# Designing a minibinder against a HicB-like antitoxin

The starting design is an 83-residue minibinder that rests mainly its first and third helices against the target, a HicB-like antitoxin domain-containing protein from Sulfurimonas.

Target sequence: MMKKQITKFYKIKELKNMQYIAFMHKEDDDYVAVVPDLGFTSSYGETFAKAVEMIKEAAELYCEDLKTLPKASTLEELLQRDDLDLEPNAIPQLIDVKIS

Starting binder sequence: QAIPAAEFEALARKRVPGGIDRFFEDYPEISPEGQAELRRVVGEAVDEYFREHAGQENFTARDRVAFFEFFNRAVREAAREVR

Computed backbone of the complex, before any changes:
């Protein structure tokens, strides 16, 4: 369980959102995030909250200029993939990705 | 906790086809010939990336993130050329 949920700080303007699963794990002094549905878009931050912020920004950039949004897989679908090779301590985190 | 270069390269090469295939789901207008060309161009870019990093024995978490930033950019650039 991460030290703290920062739910009250994520109330932002939501015109259109897609939700994607990011796998988060801690490695050395970083929290690392990977979004398999978005070409394994990855980011890191020194705290869990920062890594979530950074992966949301990276995901929004990935989706910029796409004609169609990538499929948002369920956790069960992702766990059946043979290319994830998740870190043992990875946890799924649902991230809201703003789409204009 | 850097991982050995060979281990990371194996992981990256395992993930590359899936990333490219998901991209084609987003751009169904790309012809089979364009898809083959995109796979070839991206594959060459990935080969060059690991060749340029051949002296690097280990890839840290930040190094691995940097690879996927490069990969996604390479796919987008190749896609512009084949469309």
């Amino acid at each position: 369980m991460m030290k703290k949920q920062i739910t009250k700080f994520y109330k932002i303007k939501e015109l259109k959102n897609m939700q994607y699963i990011a796998f988060m794990h801690k490695e050395d002094d970083d929290y690392v995030a990977v979004v398999p549905d978005l070409g394994f878009t990855s980011s890191y931050g020194e705290t869990f909250a920062k890594a979530v912020e950074m992966i949301k920004e990276a995901a929004e950039l990935y989706c910029e200029d796409l004609k169609t949004l990538p499929k948002a897989s369920t956790l069960e679908e992702l766990l059946q993939r043979d290319d994830l090779d998740l870190e043992p301590n990875a946890i799924p985190q649902l991230i809201d990705v703003k789409i204009s | 906790q850097a991982i050995p270069a060979a281990e990371f390269e194996a992981l990256a090469r395992k993930r590359v086809p899936g990333g490219i295939d998901r991209f084609f789901e987003d751009y169904p207008e790309i012809s089979p010939e364009g898809q083959a060309e995109l796979r070839r161009v991206v594959g060459e870019a990935v080969d060059e990336y690991f060749r340029e990093h051949a002296g690097q024995e280990n890839f840290t978490a930040r190094d691995r993130v940097a690879f996927f930033e490069f990969f996604n950019r390479a796919v987008r650039e190749a896609a512009r050329e084949v469309r």

On binder helix 1, Lys14 and Arg15 meet the target's acidic loop at Asp82 to Asp85, while Asp26 reaches the loop carrying target Thr68 and Pro70. Helix 3 crosses the target strand from Phe40 to Tyr44, with binder Arg62 and Arg64 forming salt bridges to target Asp30 and Glu27.

All structures and binding outcomes here are computed, not measured. Each step makes substitutions in the baseline, the best binder so far.

## Step 1

Problem: What happens with D26L in helix 1 and N72M in helix 3?

Solution: Predicted affinity decreases sharply. Both new side chains contact target Tyr62, but hydrogen bonds to target Gly39, Thr41 and Thr68 disappear. Hydrophobic contact apparently cannot replace them, and the baseline stands.

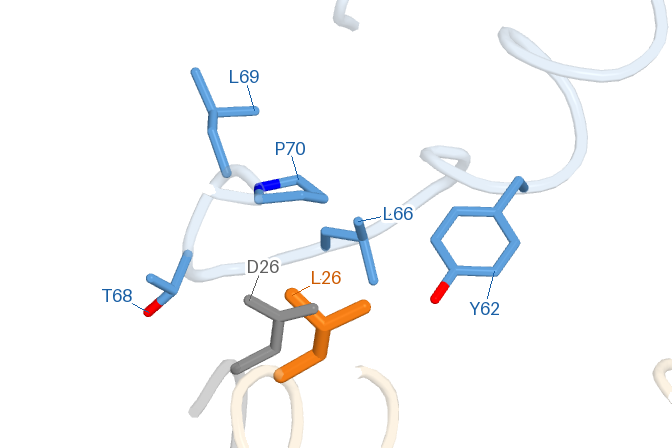
D26L, with the old side chain gray, the new one orange, and target residues including Tyr62, Leu66 and Pro70 blue. Each close-up shows one of several predicted models, with close polar atoms joined by dashes; the description keeps to bonds found in a majority of the models.

## Step 2

Problem: How do R15K and R22I in helix 1 fare with R64S in helix 3?

Solution: They decrease predicted affinity and are dropped. Binder Lys15 gains a salt bridge to target Asp85 but loses arginine's hydrogen bond to the Leu84 backbone. The other substitutions remove salt bridges to target Asp37 and Glu27, so the cost may be shared.

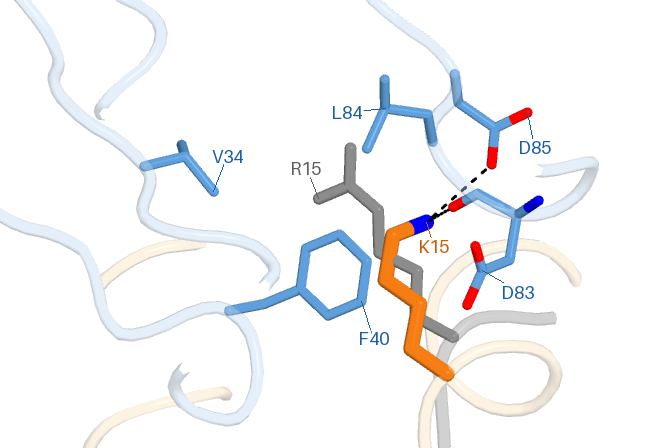
R15K beside target Phe40, Asp83, Leu84 and Asp85.

## Step 3

Problem: What follows from Q1K at the N-terminus and L11N in helix 1?

Solution: Predicted affinity falls, so neither stays. Binder Lys1 touches target Glu27, but the backbone hydrogen bond to Asp28 is gone. Binder Asn11 only grazes target Asp85, which the larger leucine may cover better.

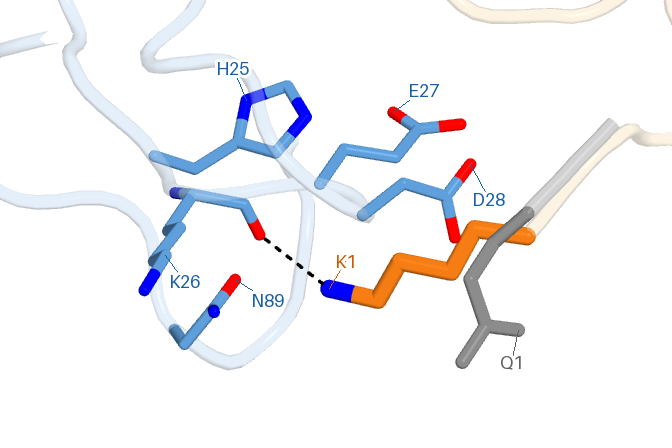
Q1K near target Glu27 and Asp28.

## Step 4

Problem: What about A2S near the N-terminus, R15Q in helix 1 and V65R in helix 3?

Solution: A large decrease in predicted affinity rules them out. The binder cannot be placed reliably, so its new contacts are unknown. Arginine might crowd target Ser42 to Tyr44, where valine fits, and glutamine might fall short of the acidic loop.

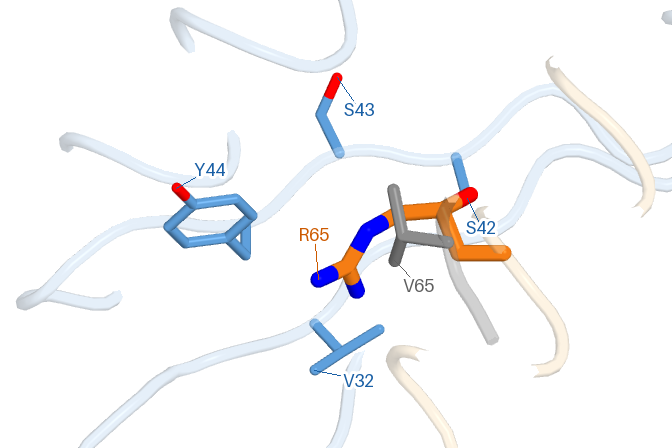
V65R with target Ser42, Ser43 and Tyr44.

## Step 5

Problem: How does R15Q perform alongside F68M and E69R in helix 3?

Solution: Predicted affinity decreases, and the baseline holds. Binder Gln15 loses arginine's hold on target Phe40, Asp83 and Leu84. That loss may outweigh the new hydrogen bonds from binder Arg69 to target Ser42 and Ser43. Methionine preserves position 68's contact with target Phe40.

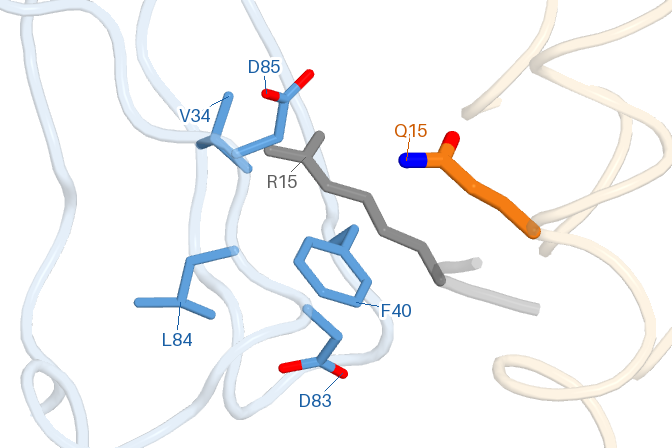
R15Q beside target Phe40, Asp83 and Leu84.

## Step 6

Problem: What do the aromatic substitutions L11F, R15F and R22Y do in helix 1?

Solution: They greatly decrease predicted affinity and are discarded. No dependable binding arrangement emerges. Plausibly, rings suit this acidic surface poorly, replacing arginines that bond to target Asp37 and the Asp83 and Leu84 backbone.

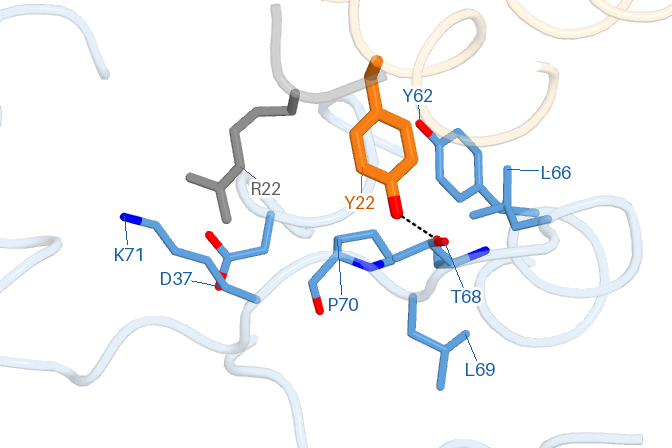
R22Y near target Asp37, Tyr62 and Pro70.

## Step 7

Problem: What is the effect of R64A and R76H, both in helix 3?

Solution: Predicted affinity drops steeply, leaving the baseline unchanged. Binder Ala64 cannot form the salt bridge to target Glu27. Binder His76 still lies against target Tyr62 and Leu66 but loses a hydrogen bond to the Tyr62 backbone. Either loss could matter.

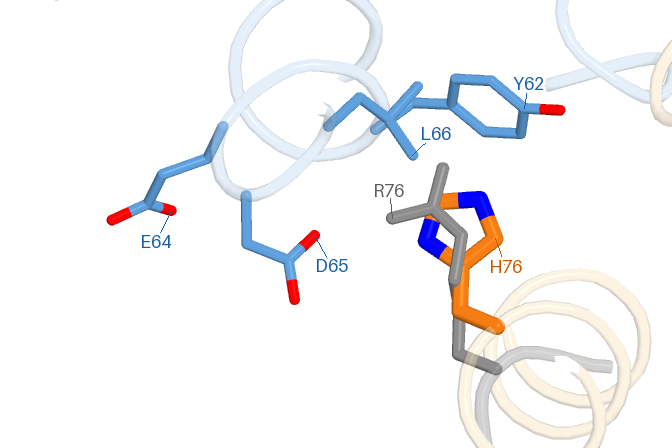
R76H beside target Tyr62 and Leu66.

## Step 8

Problem: How does the binder respond to Q1G at its N-terminus and R22T in helix 1?

Solution: Predicted affinity increases, and both enter the baseline. Binder Thr22 rests on target Pro70, giving up bonds to Asp37 and Lys71 but removing a positive charge near target Arg81. Reduced repulsion may help, though Q1G, which loses the hydrogen bond to target Asp28, could also contribute.

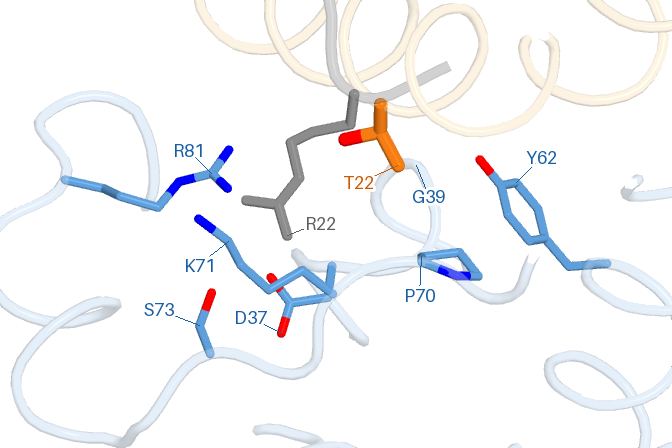
R22T among target Asp37, Pro70 and Arg81.

## Step 9

Problem: What comes of I3R in the N-terminal loop, G19A in helix 1 and F68Y in helix 3?

Solution: A large increase in predicted affinity makes this the baseline. Where isoleucine had no lasting contact, binder Arg3 forms salt bridges with target Asp85 and Glu87. Binder Tyr68 stays against target Phe40, and alanine may stabilize helix 1. The charge pairing is an attractive explanation, but it is not tested alone.

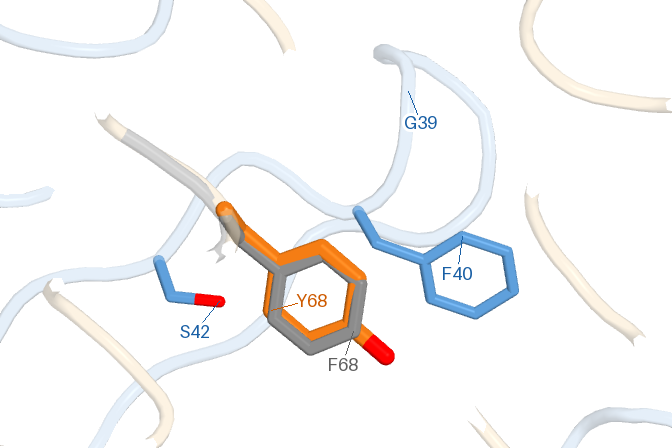
F68Y with target Gly39, Phe40 and Ser42.

## Step 10

Problem: What happens with K14N and E25N in helix 1, plus Y27W in the following loop?

Solution: Predicted affinity decreases markedly, so none is kept. Binder Asn14 scarcely reaches target Asp82 and Asp83, which lysine contacts. Binder Asp26 also loses its backbone hydrogen bonds to target Lys67 and Thr68, perhaps because its altered neighbors displace it.

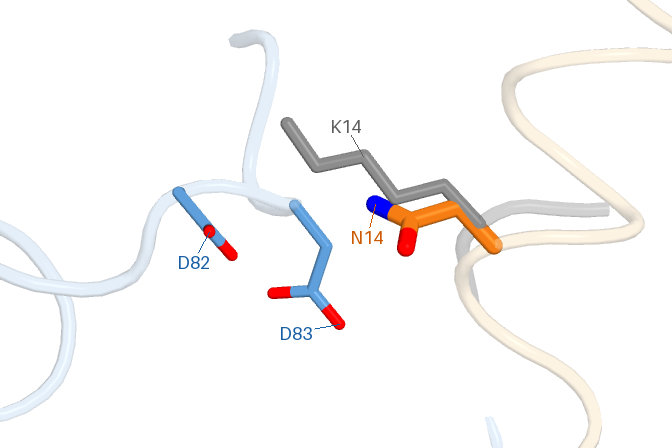
K14N beside target Asp82 and Asp83.

## Step 11

Problem: How do R64E and Y68V in helix 3 compare with the baseline?

Solution: Predicted affinity is far lower, and both are rejected. Binder Glu64 loses the salt bridge to target Glu27 and may repel it. The small Val68 of the binder touches target Thr41 instead of Phe40, giving up an aromatic contact.

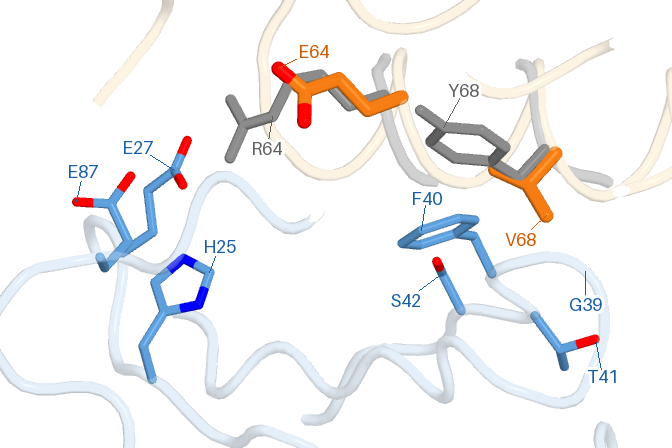
Y68V and R64E with target Glu27, Phe40 and Thr41.

## Step 12

Problem: What if helix 3 takes A61F, R62Y and E69Y?

Solution: Predicted affinity decreases greatly, and the baseline remains. Binder Phe61 reaches beyond target Glu27 to Asp30, Val32 and Tyr44, but R62Y removes the salt bridge to target Asp30. Binder Tyr69 makes little contact. Added bulk seems a poor exchange for charge pairing.

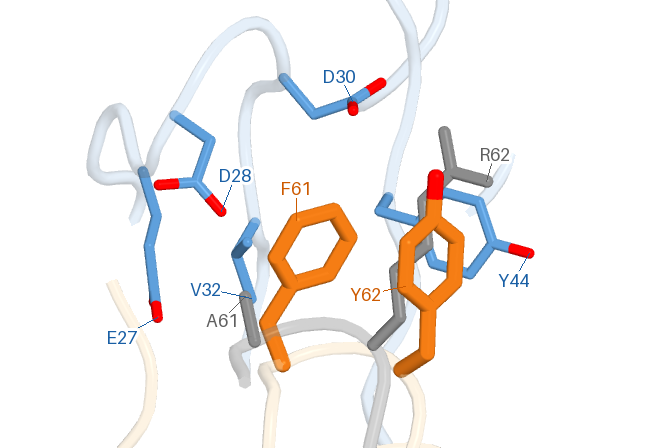
A61F and R62Y near target Glu27, Asp30 and Tyr44.

## Step 13

Problem: Where does R3M in the N-terminal loop lead, with A61L and N72Y in helix 3?

Solution: Predicted affinity plunges, and the set is dropped. With no trustworthy placement, any explanation is tentative. Methionine cannot keep the salt bridges to target Asp85 and Glu87, and tyrosine may not fit where asparagine bonds to target Gly39.

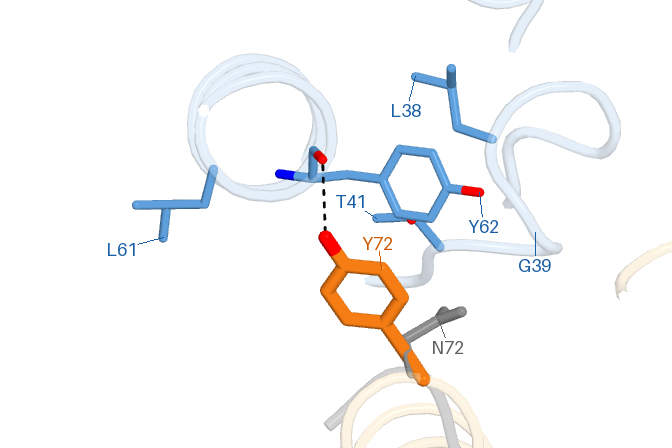
N72Y beside target Gly39 and Tyr62.

## Step 14

Problem: What do K14R, R15K and D26Q in helix 1 achieve?

Solution: They sharply decrease predicted affinity and are not retained. Binder Arg14 and Lys15 both pair with target Asp85, abandoning hydrogen bonds to the backbone of Asp82 to Leu84. Binder Gln26 keeps its backbone pairing but loses a further hydrogen bond to target Thr68. Side-chain geometry appears to matter beyond charge.

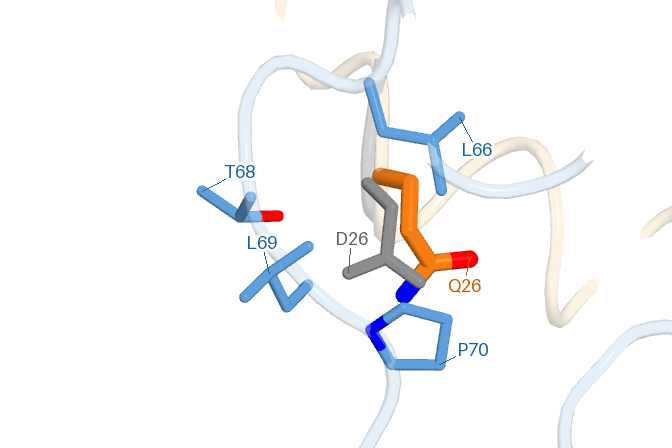
D26Q with target Leu66, Thr68 and Pro70.

## Step 15

Problem: What results from L11F and F23V in helix 1 with R64E in helix 3?

Solution: The decrease in predicted affinity is large, so the baseline stays. The modelled complex is too uncertain to read. Reversing the charge facing target Glu27 may hurt, as may shrinking the side chain against target Leu66 or enlarging the one against Asp85.

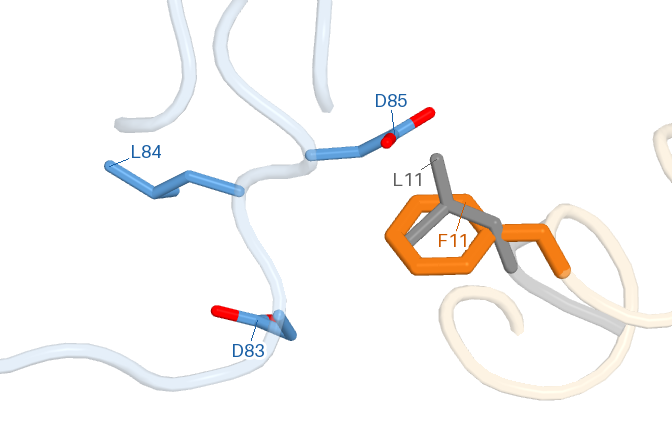
L11F near target Asp83, Leu84 and Asp85.

## Step 16

Problem: How do D26N in helix 1, Y27S just beyond it and E81A in helix 3 fare?

Solution: Predicted affinity increases, and all three join the baseline. Binder Asn26 keeps aspartate's hydrogen bonds and now also nestles against target Thr68. Binder Ser27 loosens contact with target Lys67, while binder position 81 stays off the interface. A neutral amide may suit this target loop, though the credit cannot be separated.

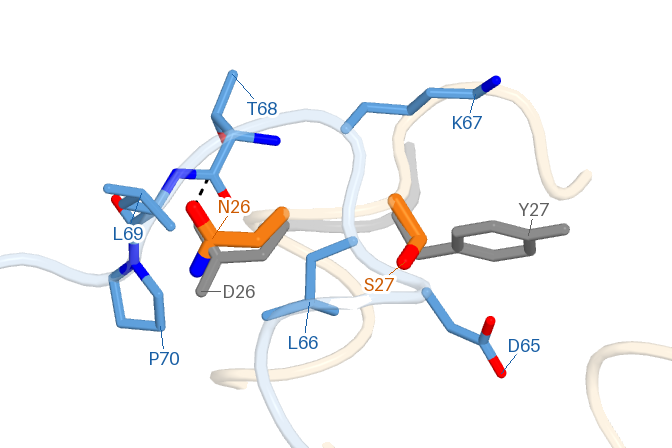
D26N and Y27S along target Asp65 to Pro70.

## Step 17

Problem: What about L11I in helix 1, T60A in a loop and V65P in helix 3?

Solution: Predicted affinity is essentially unchanged, and the baseline is kept. Binder Ile11 still touches target Asp85, and binder Pro65 covers target Ser42 to Tyr44 as valine does, suggesting that similar size suffices. Binder position 60 remains peripheral.

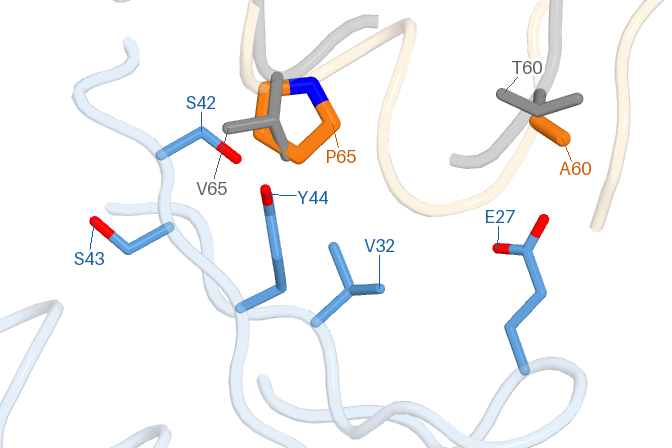
V65P and T60A with target Glu27 and Ser42 to Tyr44.

## What this target wants

The best design comes from step 16. It carries Q1G, I3R, G19A, R22T, D26N, Y27S, F68Y and E81A, and its predicted affinity is far above that of the start.

Final binder sequence: GARPAAEFEALARKRVPGAIDTFFENSPEISPEGQAELRRVVGEAVDEYFREHAGQENFTARDRVAFYEFFNRAVREAARAVR

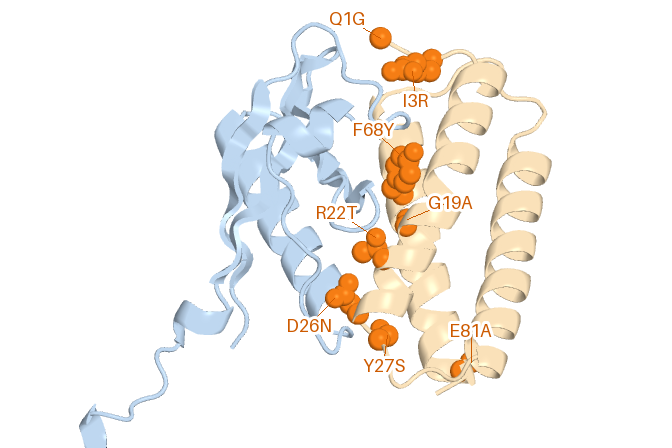
The final complex, with the target pale blue, the binder pale orange and side chains that differ from the start as orange spheres.

The predictions favor well-placed positive side chains: binder Arg3, Lys14 and Arg15 at the target's acidic loop, and binder Arg62 and Arg64 opposite target Asp30 and Glu27. Along the target strand, they favor a compact residue at binder position 65, an aromatic ring at 68 against target Phe40, and asparagine at 72 bonding to target Gly39. Near target Pro70, they favor the small, neutral, polar Thr22 and Asn26 on the binder.

Because substitutions come in groups, each preference is an inference. The predictions argue against replacing binder Arg15, even with lysine, removing the positive charge at 62 or 64, and putting bulky hydrophobic groups where the binder makes hydrogen bonds or salt bridges.